# Shaping a minibinder against a GntR-type protein

The target is an HTH gntR-type domain-containing protein from Chloroflexota. Its site combines the N-terminal helix and nearby residues with later helices rich in charged and polar side chains. The binder is a helical minibinder of 94 residues.

Target sequence: MKKTDTKKLFVYGLLKRRIIAGELTAGTILNESDLAQELEVGKTPTREALIMLAHEGFVDALPRVGYAVTRLTLQDALEIFALRVIVEVEAIGIAAERITESDISRLIENNKKESALAQHPADASLREQGYQLNREFHLIIAQATGNNRLARLIQSMIDDLERALSFDPYIADPTQHDDIILYLKNRDKAKAQAAMRRHIEETRARIVNRF

Starting binder: SLLQLLRLVAGSLPFDDDDDDDDEDFERELMLFFDEFFAILDEFERDPEEAMRKLKELFDKYMKKHPENKEFFAEMYDKVMEYMEEEMKERKKR

All structures and binding changes here are computed, not measured. Each design mutates the working design, the best one so far.

## Polar positions along helix 2

The first mutation is R28F, in binder helix 2, where Arg28 sits near the like charge of target Arg152. The variant is predicted to bind more tightly than the starting binder and becomes the working design. Phe28 packs against target Asn148 and Arg152, probably replacing repulsion with a useful contact.

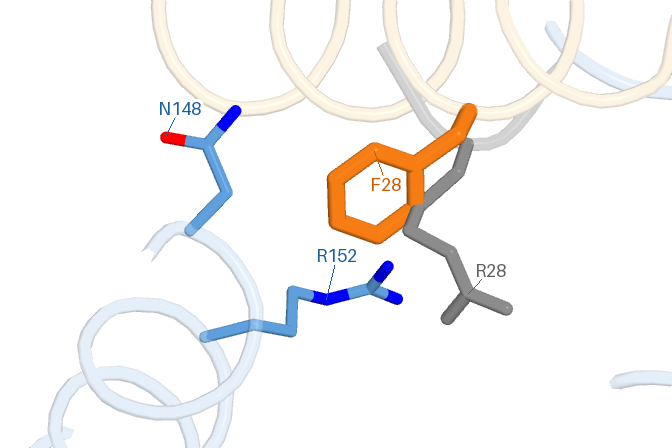
R28F beside target Asn148 and Arg152, with the old side chain gray, the new one orange and target residues blue. Each close-up shows one of several predicted models, with close polar atoms joined by dashes; some don't hold up in repeat predictions, and the text doesn't count them.

Next come L3N, E27Q and E29V. Leu3 rests on target Glu38, Glu27 pairs with target Lys8 and touches Leu9, and Glu29 grazes target Asn148. The prediction: a worse binder. Asn3 makes little contact, Gln27 loses the salt bridge, and Val29 has no steady partner. These losses may add up.

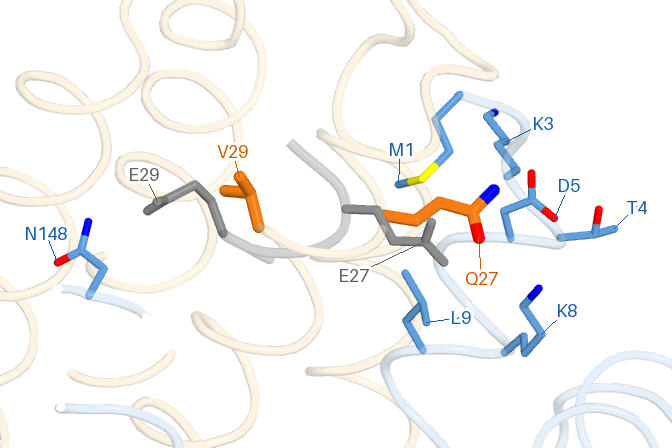
E27Q and E29V with target Lys8, Leu9 and Asn148.

D42A removes a carboxylate that pairs with target Arg17 but lies near target Glu23 and Glu128. The short version: likely no change in predicted binding. Ala42 makes no steady contact, so lost attraction and relieved repulsion may cancel.

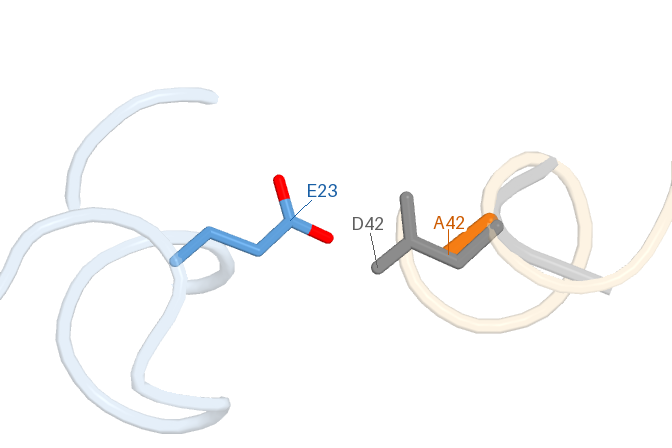
D42A near target Glu23, with the old binder laid onto the new pose.

## Around the target's N-terminal helix

F34G removes a helix 2 ring that lies against target Leu9 and Phe10. This variant is predicted to bind far less tightly than the working design. No reliable complex emerges. Glycine probably empties a hydrophobic contact and may also loosen the helix.

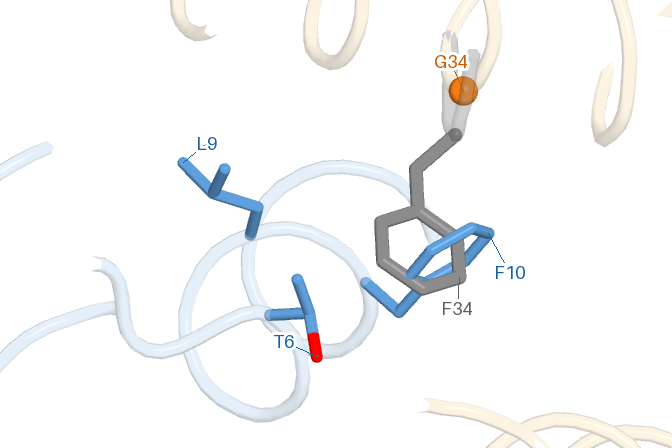
F34G with target Thr6, Leu9 and Phe10.

D17E lengthens a loop residue that has no steady target partner. The forecast: essentially no change in binding. Glu17 only brushes target Lys3, apparently too lightly to matter.

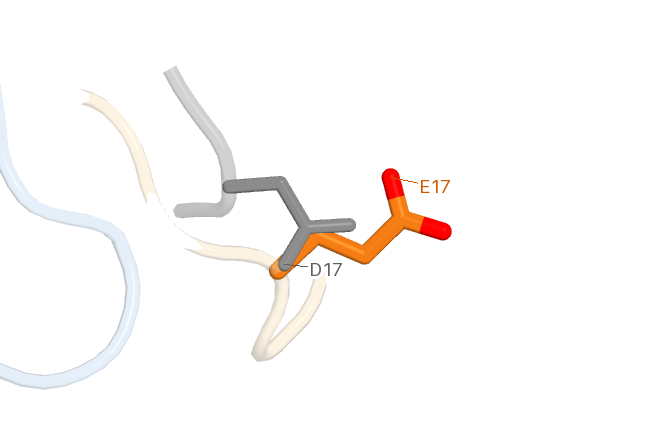
D17E, with no target residue close enough to draw.

A10E, D22E and F34I arrive together. Ala10 touches target Phe10, Asp22 has no steady contact, and Phe34 covers target Leu9 and Phe10. In short, the model expects much worse binding. Ile34 keeps the same partners, while Glu10 trades the target's ring for a salt bridge with its Lys7. Binder Leu13 loses that ring too, so poorer hydrophobic packing is plausible, though no single mutation can be blamed.

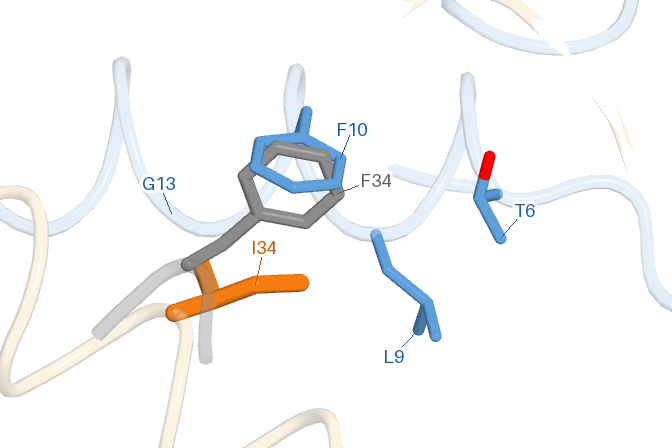
F34I with target Thr6, Leu9, Phe10 and Gly13.

L6V, L32I and F72V introduce branching close to the backbone. Leu6 contacts target Phe10, Leu14 and Leu39, Leu32 meets target Arg152, and Phe72, in helix 4, touches target Thr6. The modelled complex is far weaker than that of the working design. Val6 no longer reaches target Leu39, Ile32 slips off target Arg152, and Val72 loses contact. Shorter reach may be the shared problem.

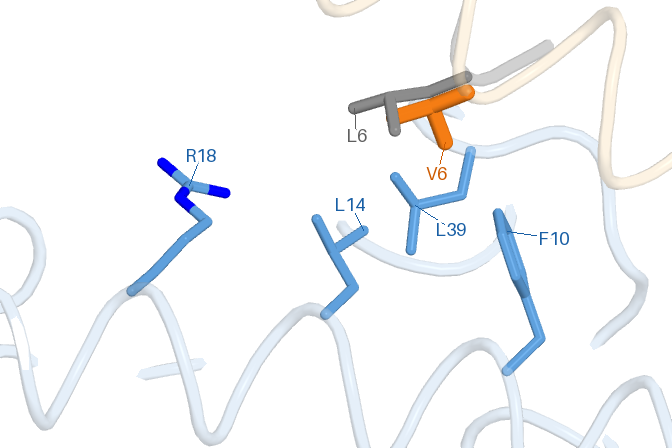
L6V with target Phe10, Leu14, Arg18 and Leu39.

## Helix 2 and its surroundings

F28D puts an acid in place of the ring lying on target Asn148 and Arg152. The computed result: a worse binder. Asp28 only skims target Asn148, Arg149 and Arg152, forming no salt bridge. With both Arg and Asp trailing Phe, packing seems more useful here than either charge.

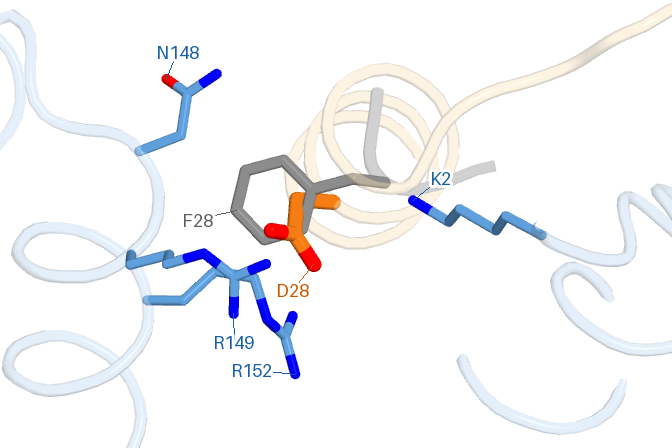
F28D with target Asn148, Arg149 and Arg152.

The next design combines V9I, D22A and M31I. Val9 touches target Phe10, Asp22 lacks a steady partner, and Met31 sits on target Leu9 and Tyr12. In brief, predicted binding is about the same. Both isoleucines keep these contacts, and Ile31 adds target Arg152, while Ala22 stays unengaged. The swaps apparently preserve the hydrophobic surface.

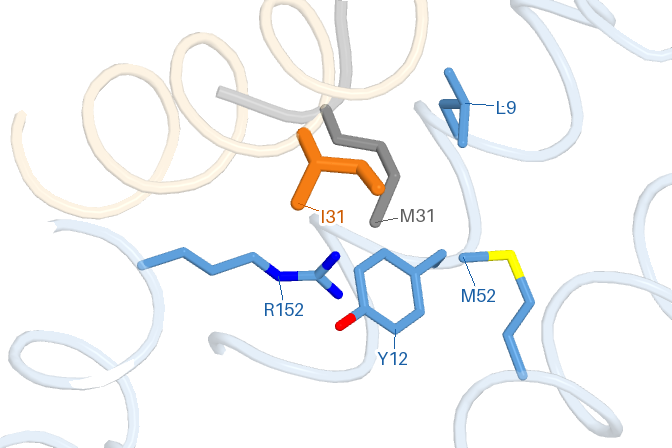
M31I with target Leu9, Tyr12, Met52 and Arg152.

L13Q, F28T and R46L span the site. Leu13, in the loop, lies against target Thr6, Lys7 and Phe10, Phe28 against target Asn148 and Arg152, and Arg46 grazes target Glu128. The variant is predicted to bind far less tightly than the working design. Gln13 loses its contacts and Thr28 hardly reaches its partners. Leu46 meets target Gln129, but that probably cannot repay the lost packing.

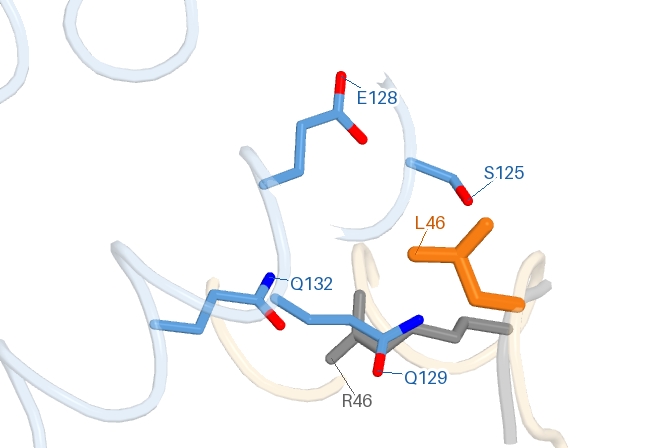
R46L with target Glu128, Gln129 and Gln132.

E29T alters a side chain that just brushes target Asn148. The prediction: no appreciable change in binding. Thr29 has no steady partner, suggesting that this position contributes little.

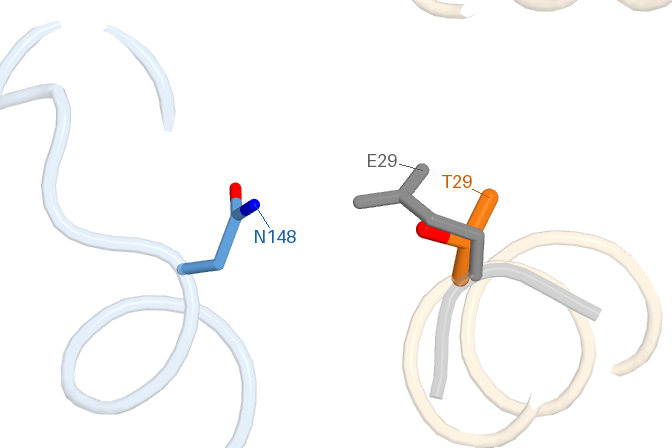
E29T near target Asn148.

## Helix 1 and the loop

R7E reverses a charge in helix 1. Arg7 forms a salt bridge with target Glu40 and a hydrogen bond to the backbone of target Glu38. The short version: much worse predicted binding. Glu7 holds neither contact, and binder Leu6 loses target Leu39. This acidic patch probably repels glutamate, which also cannot donate the hydrogen bond.

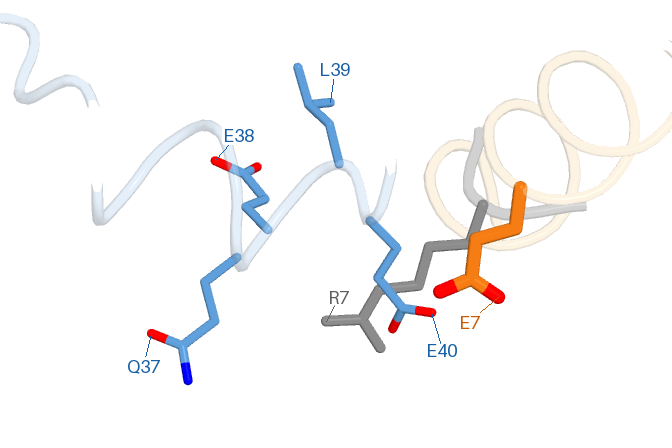
R7E with target Gln37, Glu38, Leu39 and Glu40.

G11Q, L13Y and E27L follow. Gly11 has no steady contact, Leu13 touches target Thr6, Lys7 and Phe10, and Glu27 meets target Lys8 and Leu9. The computed binding is far weaker than for the working design. With no dependable pose, contacts cannot explain the drop. Crowding by Tyr13, an altered loop or the missing salt bridge could each contribute.

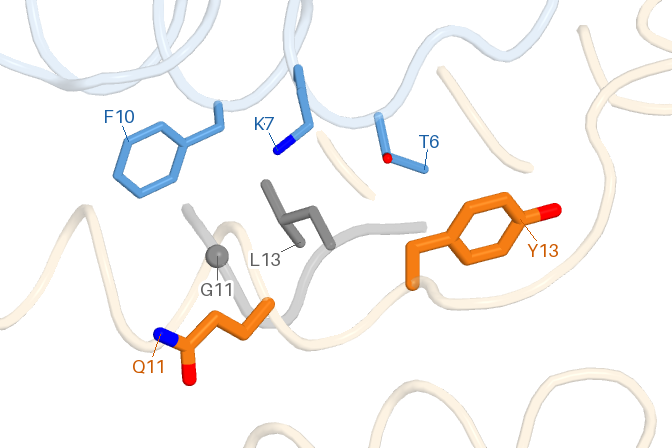
L13Y and G11Q near target Thr6, Lys7 and Phe10, with the variant laid onto the earlier design's pose.

## Across the site and along its rim

M31I, L32F and K61R are tried together. Met31 touches target Leu9 and Tyr12, Leu32 touches target Arg152, and Lys61, in helix 3, has no steady partner. The prediction: a better binder, which becomes the working design with all three mutations.

Ile31 now contacts target Leu9, Met52 and Arg152, and Phe32 spreads across target Gln143, Ala151, Arg152 and Gln155. Arg61 rests against target Arg106 despite their like charges. Salt bridges also shift: those to target Lys8 and Lys16 disappear, while binder Asp35 and Glu36 pair with target Arg135 and Arg106, respectively. The broad aromatic contact is a plausible contributor, but no design isolates it.

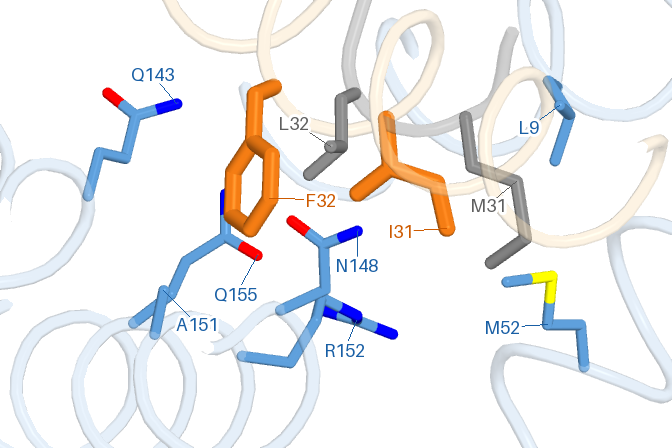
M31I and L32F with target Leu9, Met52, Gln143, Ala151, Arg152 and Gln155.

L3M, F15R and E24Q come next. Leu3 rests on target Glu38, Phe15 grazes target Lys7, and Glu24 pairs with target Arg149. In short, the model expects little change in binding. Met3 keeps its contact, Arg15 finds none, and Gln24 hydrogen-bonds to target Arg149, perhaps standing in for the salt bridge.

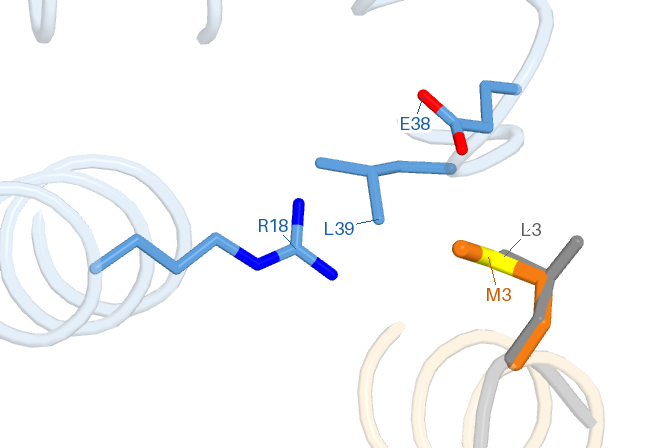
L3M with target Arg18, Glu38 and Leu39.

A39Y enlarges a helix 2 residue that lightly touches target Arg17 and Gln132. The variant is predicted to bind about as tightly as the working design. Tyr39 packs against target Arg17, Gln132 and Arg135. The contacts do not explain why this brings no gain.

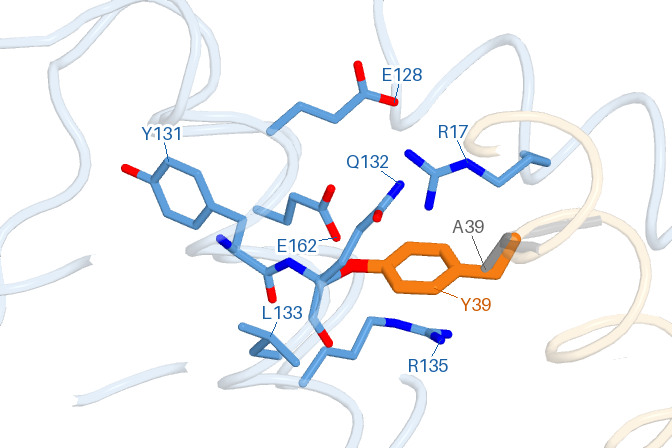
A39Y with target Arg17, Gln132 and Arg135.

E27D shortens an acid that now only leans on target Leu9. The forecast: essentially unchanged binding. Asp27 keeps that contact and hydrogen-bonds to target Thr4, so either acid seems to fit.

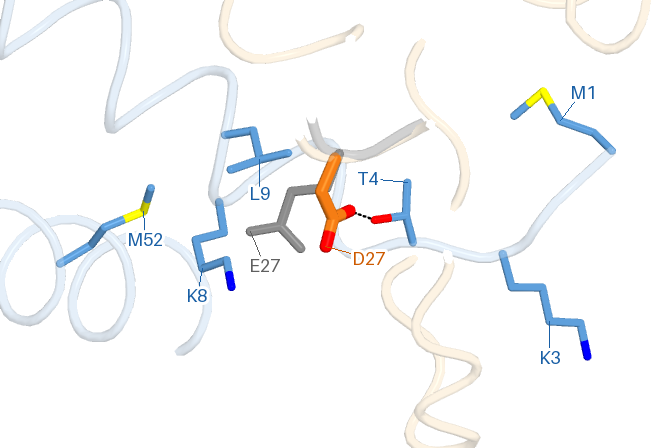
E27D with target Thr4, Lys8 and Leu9.

L30Y replaces a helix 2 leucine lying against target Thr6 and Leu9. The short version: likely worse binding, by prediction. Tyr30 keeps target Leu9 but exchanges Thr6 for Met1, suggesting that the larger ring fits this spot less well.

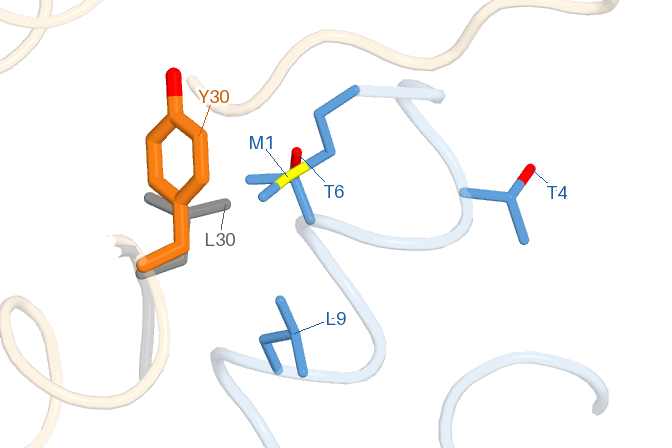
L30Y with target Met1, Thr4, Thr6 and Leu9.

## What the target wants

The best design overall carries R28F, M31I, L32F and K61R. It has a confidently modelled interface and is predicted to bind far better than the starting binder.

Final binder: SLLQLLRLVAGSLPFDDDDDDDDEDFEFELIFFFDEFFAILDEFERDPEEAMRKLKELFDRYMKKHPENKEFFAEMYDKVMEYMEEEMKERKKR

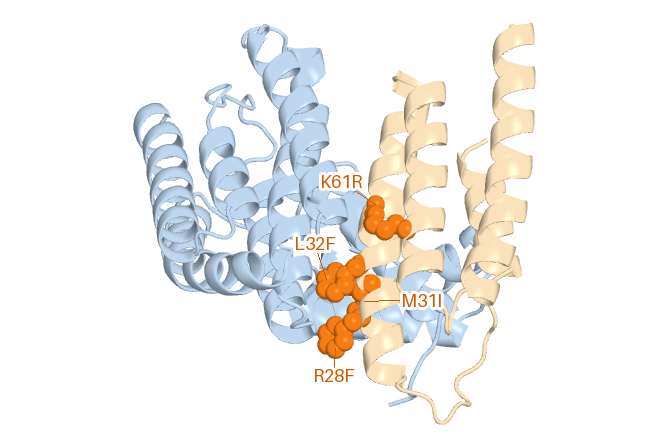
The whole final complex, with the target pale blue, the binder pale orange and side chains that differ from the start as orange spheres.

The predictions favor a hydrophobic surface around target Leu9 and Phe10, built from binder Leu6, Ala10, Leu13, Leu30, Ile31, Phe34 and Phe38. Single mutations support Phe34 and Leu30, while the others rest on combined changes or contacts alone. Near target Arg152, they favor an aromatic ring at binder position 28 and, less certainly, at 32. Binder position 7 wants a positive hydrogen-bond donor such as arginine, facing target Glu38 and Glu40.

Binder positions 17, 29, 39 and 42 tolerate the changes tried, and 27 accepts either acid. The predictions argue against acids at 7 or 28, glycine at 34 and tyrosine at 30, and they suggest caution with smaller or polar replacements around target Phe10.